User: One isoleucine on a helix of this peptide deformylase meets three side chains of my nanobody at once. What surrounds it?

Target: MIRKILTGNNKILRTPSKEVVFPLSKEAKESLEDLLETVKTQKDPEGQGLAAPQIGKSLGIFVMQKDKVYREAINPKIIKKSKETNFFTLGKDKCILEGCLSVPDVYGELERPYKVEVTYFDKRGKEIKETLEGMASICFQHEFDHLEGVLFIDKVLEQGGKLFEIEGENWKEIIL

Starting nanobody: EVQLVESGGGLVQAGGSLRLSCVASGITLNSILLAWYRQPPGNERDWVATILKEFDVYADSVKGRFTVSRDNAKNTLYLQMNSLEPEDTATYYCWDYDYNIWGQGTLVTVSS

Modelled complex:
């Protein structure tokens, strides 16, 4: 089912999500299907990821695109973060601004670890451990934050980064 | 003519609560970004909380204890401060991004 993506001060967006127990409940299975169907409707640009709180489910699951394939991440954990950041590795001006389907018309410059070691489970309960870098690392961290009730704007404001608002066709830098 | 006026500061014991108000005159508080900052004695001004569009955002040090809000009918920005700690002692300022205007500040002293 395609779901409405929550925005604003919705309480679920700010609530840490519950860990999922295997074998998956009916709710967890439906939420995975709904996340995939909902994120795939996002065009121009393509949706890069979607976390369960964004569709009103307080569950430790998200989906994200990696190598043009959507993958489920259940009970994800970040084990290790590189000291090198995207700003250091790529140069700040070459980093893509972060945006969020739950924070429409706002983008931000956000410094994050360039590389992460992560674990998560697939829908069959198989544990996956991998090292992600670059855009995949940034996307994983973005979706992981949703499961802790954290929005990217929280981190931008905490580190004093730049924010941008889109009004119609116009971009406006918010200088803090 | 255009001003922000903070009030509600005072002396409070640790664990106590205060509610700060920031009343605007000469402008409407409809900026994309409205914020509370604080300046501890002898230190630089620190960010506390922001209303960004329809989102309430908090510094890590106050998350879960402070709540920012706005009352459009009263043209007032609020900061509800609960579970106050001595480290919260500071002069608190409100800020309107669009007008780049600050209030005069209100002093909060948290005693142990």
């Amino acid at each position: 089912m395609i779901r409405k993506i929550l925005t604003g001060n919705n309480k679920i967006l700010r609530t840490p999500s519950k860990e999922v127990v295997f074998p998956l409940s009916k709710e967890a299975k439906e939420s995975l299907e709904d996340l995939l169907e909902t994120v795939k409707t996002q065009k121009d640009p393509e949706g890069q990821g979607l976390a369960a709180p964004q569709i009103g489910k307080s569950l430790g699951i998200f989906v994200m695109q990696k190598d043009k394939v959507y993958r489920e991440a259940i009970n994800p954990k970040i084990i290790k973060k590189s000291k090198e950041t995207n700003f250091f590795t790529l140069g700040k001006d070459k980093c893509i601004l972060e945006g969020c389907l739950s924070v429409p018309d706002v983008y931000g410059e956000l410094e994050r670890p360039y590389k992460v070691e992560v674990t998560y489970f697939d829908k069959r309960g198989k544990e996956i451990k991998e090292t992600l870098e670059g855009m995949a690392s940034i996307c994983f961290q973005h979706e992981f934050d949703h499961l802790e009730g954290v929005l990217f704007i929280d981190k931008v404001l905490e580190q004093g980064g730049k924010l941008f608002e889109i009004e119609g066709e116009n971009w406006k830098e918010i200088i803090l | 003519e255009v001003q922000l006026v903070e009030s509600g500061g005072g002396l409070v014991q640790a664990g106590g609560s205060l509610r700060l108000s920031c009343v605007a005159s000469g402008i409407t508080l409809n900026s994309i970004l409205l914020a509370w900052y604080r300046q501890p004695p002898g230190n630089e001004r620190d960010w506390v909380a922001t209303i960004l569009k329809e989102f309430d955002v908090y510094a890590d040090s106050v998350k879960g204890r402070f709540t920012v809000s706005r009352d459009n009918a009263k043209n007032t920005l609020y900061l509800q401060m609960n579970s106050l700690e001595p480290e919260d002692t500071a002069t608190y300022y409100c800020w309107d991004y669009d007008y780049n205007i600050w209030g005069q500040g209100t002093l909060v002293t948290v005693s142990s």

Expert: That is target Ile153, touched by binder Leu52, Phe55 and Val57 of CDR2, numbering sequentially along each chain. CDR2 also reaches the target loops around Asn9 and Pro104, while CDR1 and CDR3 meet its tail around Ile174. All structures and binding outcomes here are predicted rather than measured.

User: Binder Phe55 rests against target Thr7, Gly8, Val103, Leu151 and Ile153. Which is predicted to bind more tightly, p.Phe55Gln or the starting baseline?

Expert: The baseline. The variant has no reliable pose, but flexible, polar glutamine probably suits this largely nonpolar pocket less well than the ring.

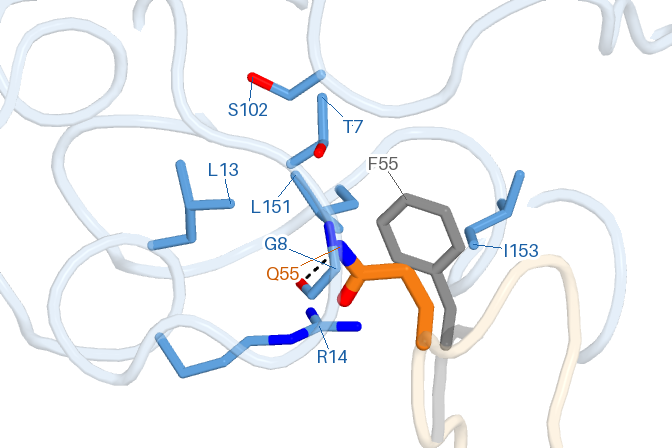
Replacement p.Phe55Gln, old side chain gray and new orange, with target Thr7, Gly8, Leu13, Arg14, Ser102, Leu151 and Ile153 in blue. Dashes in these pictures mark polar contacts in a single prediction; the text follows the consensus of the predictions, so the two can differ.

User: Binder Thr50 leans on target Leu157. Is p.Thr50Ser a poorer binder than the baseline?

Expert: No, it is predicted to be equivalent, so threonine stays. Serine only grazes target Leu157, and binder Tyr97 loses a hydrogen bond, while binder Leu33 and Leu52 gain contact with target Ile174 and Leu163, respectively. Threonine's methyl group seems dispensable.

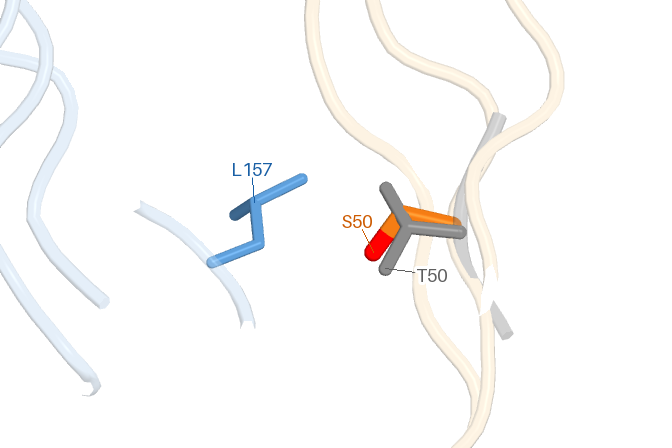
Replacement p.Thr50Ser with target Leu157.

User: Binder Asp56 makes backbone hydrogen bonds with target Asn9 and Arg14, and also packs against and hydrogen-bonds to Asn9. What happens with p.Asp56Thr?

Expert: Predicted binding gets weaker. No dependable pose emerges, but branched, neutral threonine may be unable to reproduce aspartate's polar contacts.

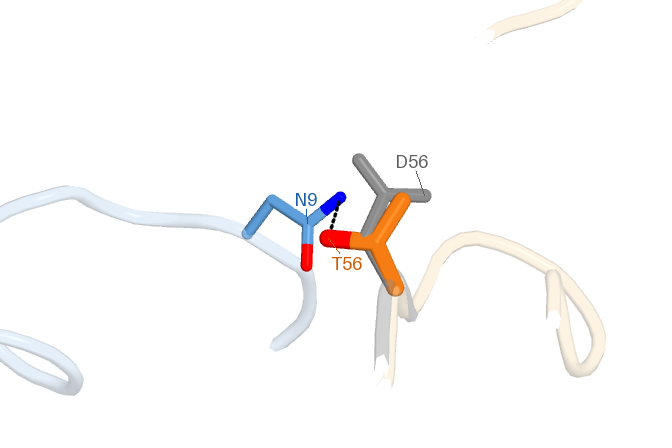
Replacement p.Asp56Thr with target Asn9.

User: I need a binder at least as good as the baseline. Does p.Thr50Trp, at the contact with target Leu157, clear that bar?

Expert: No, it is predicted to fall far short, and its placement is uncertain. Since serine is tolerated, the likely problem is too little room for an indole ring.

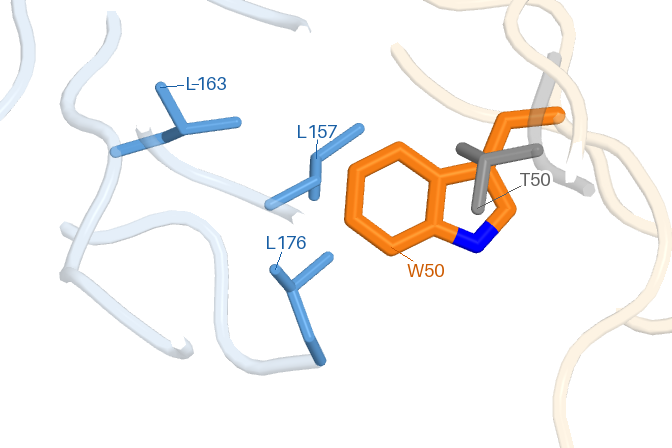
Replacement p.Thr50Trp with target Leu157, Leu163 and Leu176.

User: Binder Glu54 has a backbone hydrogen bond with target Asn9. How would p.Glu54Arg change engagement?

Expert: It greatly weakens modelled engagement, leaving no trustworthy pose. A backbone contact alone doesn't explain that; the reversed charge or longer side chain may disturb the loop.

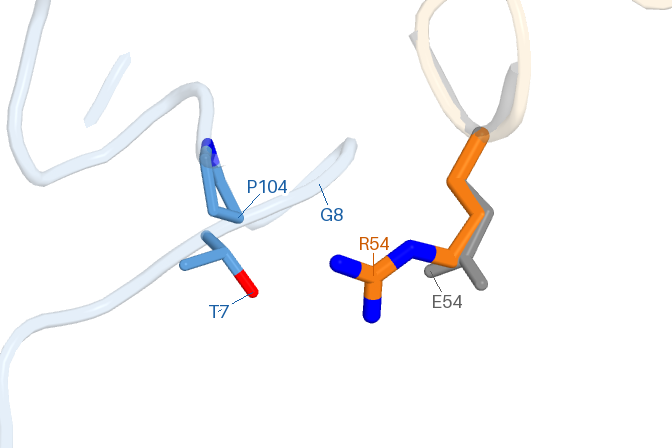
Replacement p.Glu54Arg with target Thr7, Gly8 and Pro104.

User: This step combines p.Ile32Glu, p.Leu52Phe and p.Val57Phe. Binder Ile32 touches target Glu165 and Ile174, binder Leu52 touches target Ile153, and binder Val57 touches target Ile153, Asp154 and Leu157. Which binds more tightly, variant or baseline?

Expert: The baseline, by a wide predicted margin. The variant cannot be placed reliably. Glutamate might repel target Glu165 and the rings might crowd the helix, but no single replacement can be blamed.

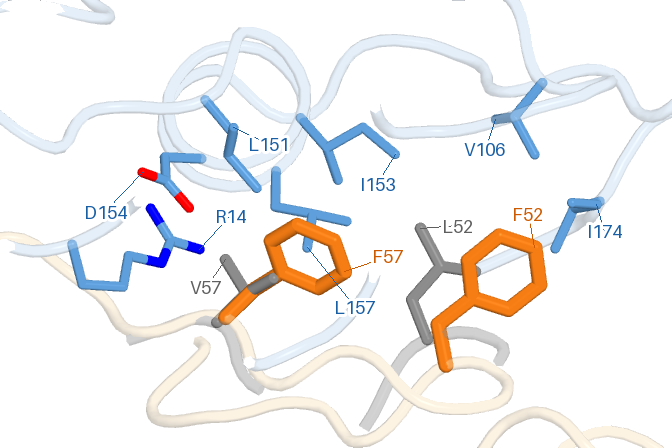
Replacements p.Val57Phe and p.Leu52Phe with target Arg14, Val106, Leu151, Ile153, Asp154, Leu157 and Ile174.

User: Is p.Phe55Ala, which removes the ring beside target Val103, Leu151 and Ile153, a poorer binder than the baseline?

Expert: Yes, far poorer in the prediction, with no settled pose. A methyl group presumably leaves the pocket empty while offering no polar contact in exchange.

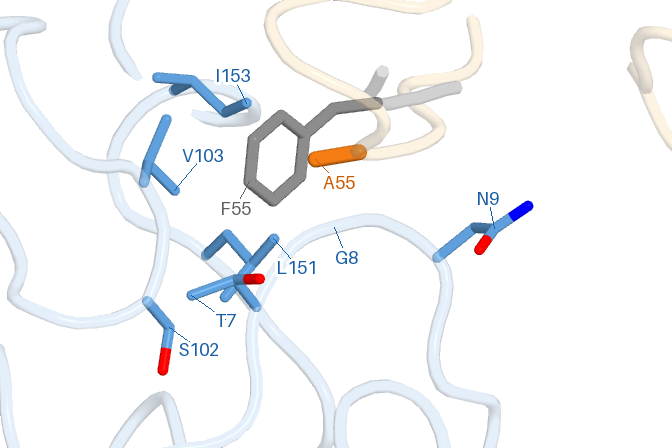
Replacement p.Phe55Ala with target Thr7, Gly8, Asn9, Ser102, Val103, Leu151 and Ile153.

User: Binder Tyr58 only brushes target Glu158. Does p.Tyr58Lys at least match the baseline?

Expert: No, its computed binding falls far short, despite the prospect of pairing opposite charges. Its pose is unresolved, and so faint an original contact doesn't explain the loss.

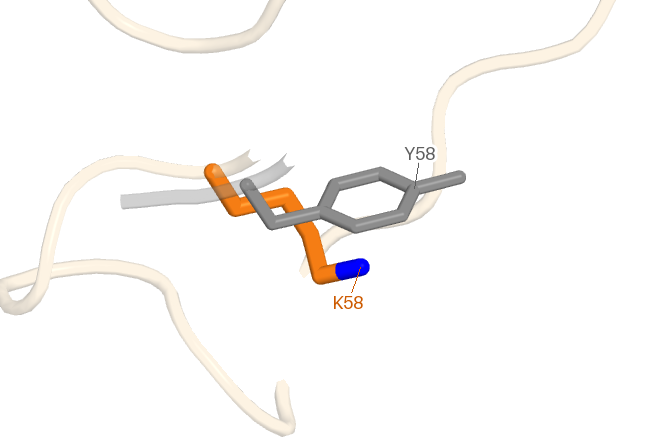
Replacement p.Tyr58Lys, with no target residue close enough to draw.

User: How would p.Tyr58Ile, at that same glancing contact with target Glu158, change engagement?

Expert: It greatly strengthens predicted engagement and becomes the baseline. Binder Ile58 makes no persistent target contact, so the benefit looks indirect. A branched, nonpolar residue may support the local backbone better than tyrosine or lysine.

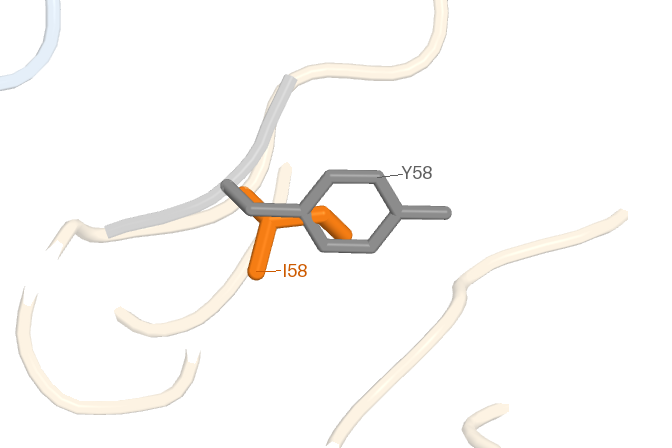
Replacement p.Tyr58Ile, with no target residue close enough to draw.

User: What happens with p.Thr28Ser, p.Phe55Ser and p.Tyr97Ser together? Binder Thr28 has no lasting contact, and Phe55 fills its pocket. Binder Tyr97 lies against target Ile174 and hydrogen-bonds to the backbone of target Glu173 and Ile175.

Expert: Predicted binding improves, and all three enter the baseline. Binder Ser28 still has no steady contact, while Ser55 and Ser97 only skim the target. Binder Lys53 gains a salt bridge with target Asp105 and packing against Val106, and binder Leu33 shifts from target Leu176 to Ile174. These adjustments may offset the lost rings, but no replacement can be credited alone.

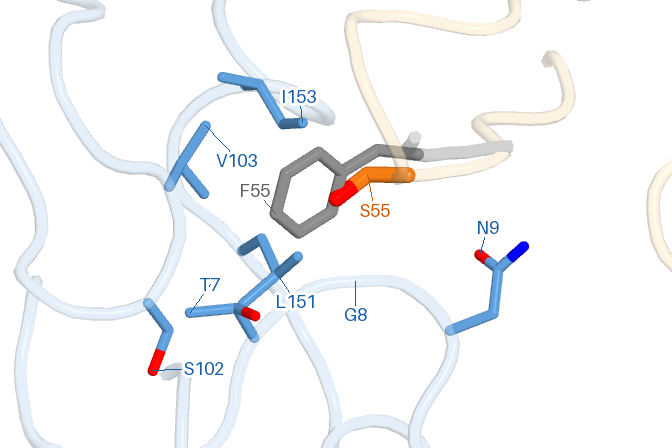
Replacement p.Phe55Ser with target Thr7, Gly8, Asn9, Ser102, Val103, Leu151 and Ile153.

User: Binder Ala59 just reaches target Glu158. Which binds more tightly, p.Ala59Asn or the baseline?

Expert: The baseline is predicted to bind far more tightly. The variant lacks a credible pose, and the contacts give no clear reason; a larger polar group may fit poorly here.

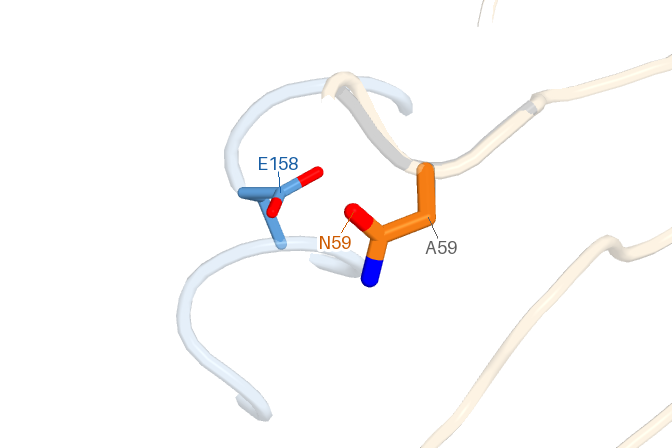
Replacement p.Ala59Asn laid onto the earlier design's pose, with target Glu158.

User: Binder Leu33 now sits against target Ile174. Is p.Leu33Lys a poorer binder?

Expert: Yes, it is expected to be much poorer. Its placement is uncertain, but burying a charge against this nonpolar patch is probably costly.

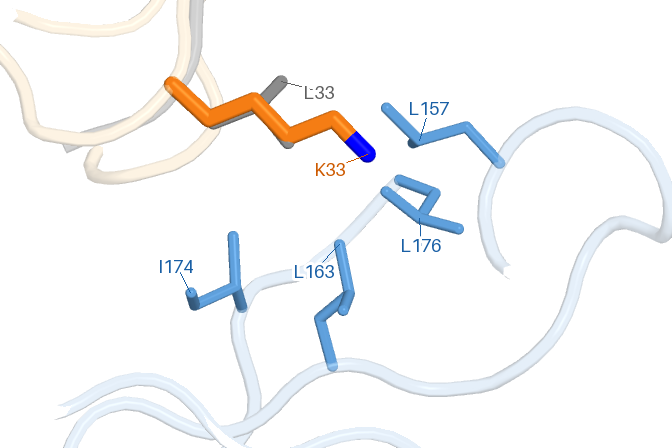
Replacement p.Leu33Lys laid onto the earlier design's pose, with target Leu157, Leu163, Ile174 and Leu176.

User: Binder Ile32 contacts target Glu165 and Ile174. Is p.Ile32Gln at least as good as the baseline?

Expert: No, the prediction puts it far below, without a reliable pose. The position seems to favor nonpolar packing, which also fits the earlier combination containing glutamate here.

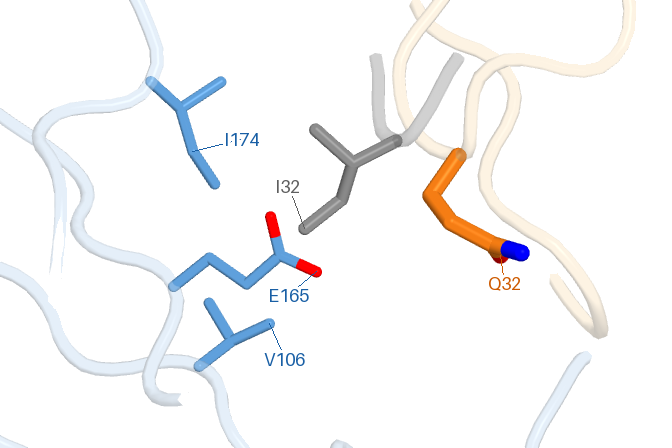
Replacement p.Ile32Gln laid onto the earlier design's pose, with target Val106, Glu165 and Ile174.

User: Binder Ser55 lightly touches target Gly8, Asn9, Leu151 and Ile153. How would p.Ser55Tyr change engagement?

Expert: It strengthens modelled engagement and is carried forward. Tyrosine nestles against target Thr7, Gly8, Val103, Leu151 and Ile153, and hydrogen-bonds to the backbone of target Gly8 and Ser102. Binder Ser97 gains a hydrogen bond to the backbone of target Ile175. Binder Lys53 gives up target Asp105 and Val106, and binder Glu54 loses a backbone-to-backbone bond with target Asn9. A ring that fills the pocket, with a hydroxyl for its exposed backbone, probably outweighs those losses.

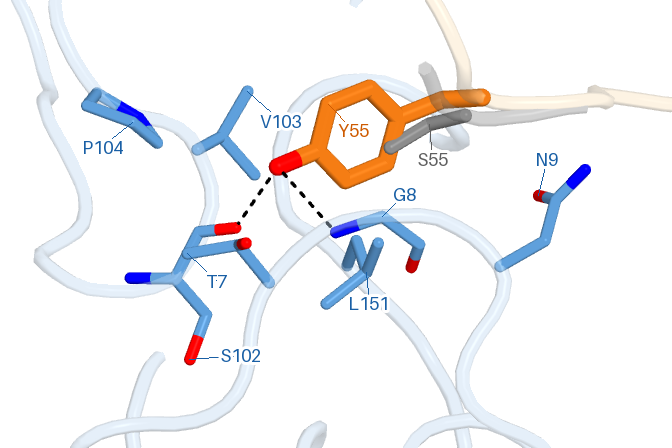
Replacement p.Ser55Tyr with target Thr7, Gly8, Asn9, Ser102, Val103, Pro104 and Leu151.

User: Binder Asp56 bonds with target Asn9 and Arg14, binder Val57 covers target Ile153, Asp154 and Leu157, and binder Asp98 grazes target Lys172. What happens with p.Asp56His, p.Val57His and p.Asp98Tyr in one step?

Expert: Predicted binding gets much weaker, and no clear pose results. The histidines may disrupt the hydrogen bonds and crowd the helix, though the three effects cannot be separated.

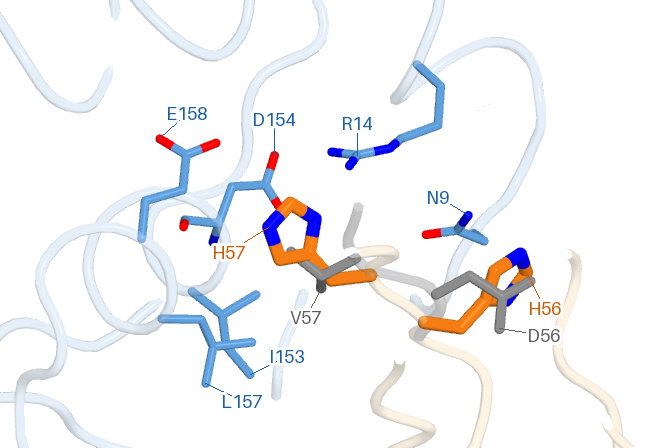
Replacements p.Val57His and p.Asp56His with target Asn9, Arg14, Ile153, Asp154, Leu157 and Glu158.

User: Which design is best overall?

Expert: The one carrying p.Thr28Ser, p.Phe55Tyr, p.Tyr58Ile and p.Tyr97Ser. It is predicted to bind far better than the start, with a confidently modelled interface.

Final nanobody: EVQLVESGGGLVQAGGSLRLSCVASGISLNSILLAWYRQPPGNERDWVATILKEYDVIADSVKGRFTVSRDNAKNTLYLQMNSLEPEDTATYYCWDSDYNIWGQGTLVTVSS

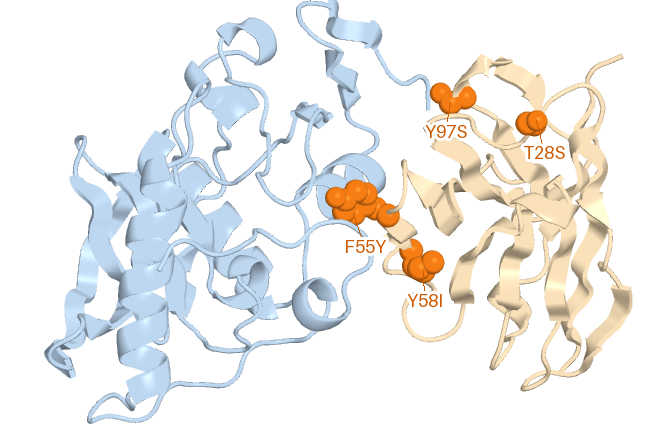
The final complex, target pale blue and binder pale orange, with side chains that differ from the start as orange spheres.

User: What does this target want from a binder?

Expert: The predictions favor tyrosine at binder position 55, combining packing near target Val103, Leu151 and Ile153 with hydrogen bonds to the target backbone. It is never compared directly with phenylalanine, and serine is tolerated in one combination. Beside it, they favor keeping binder Glu54 and Asp56 at target Asn9.

Against the target helix bearing Ile153 and Leu157, modest side chains look best: threonine or serine at binder position 50 and, less certainly, valine at 57. Nonpolar binder Ile32 and Leu33 suit target Ile174. Isoleucine is strongly favored at binder position 58 despite having no steady contact, and position 97 can do without a ring, at least in combination.

On the binder, the predictions argue against glutamine or alanine at 55, great bulk at 50, polar or charged groups at 32 and 33, positive charge at 54 or 58, threonine at 56 and asparagine at 59.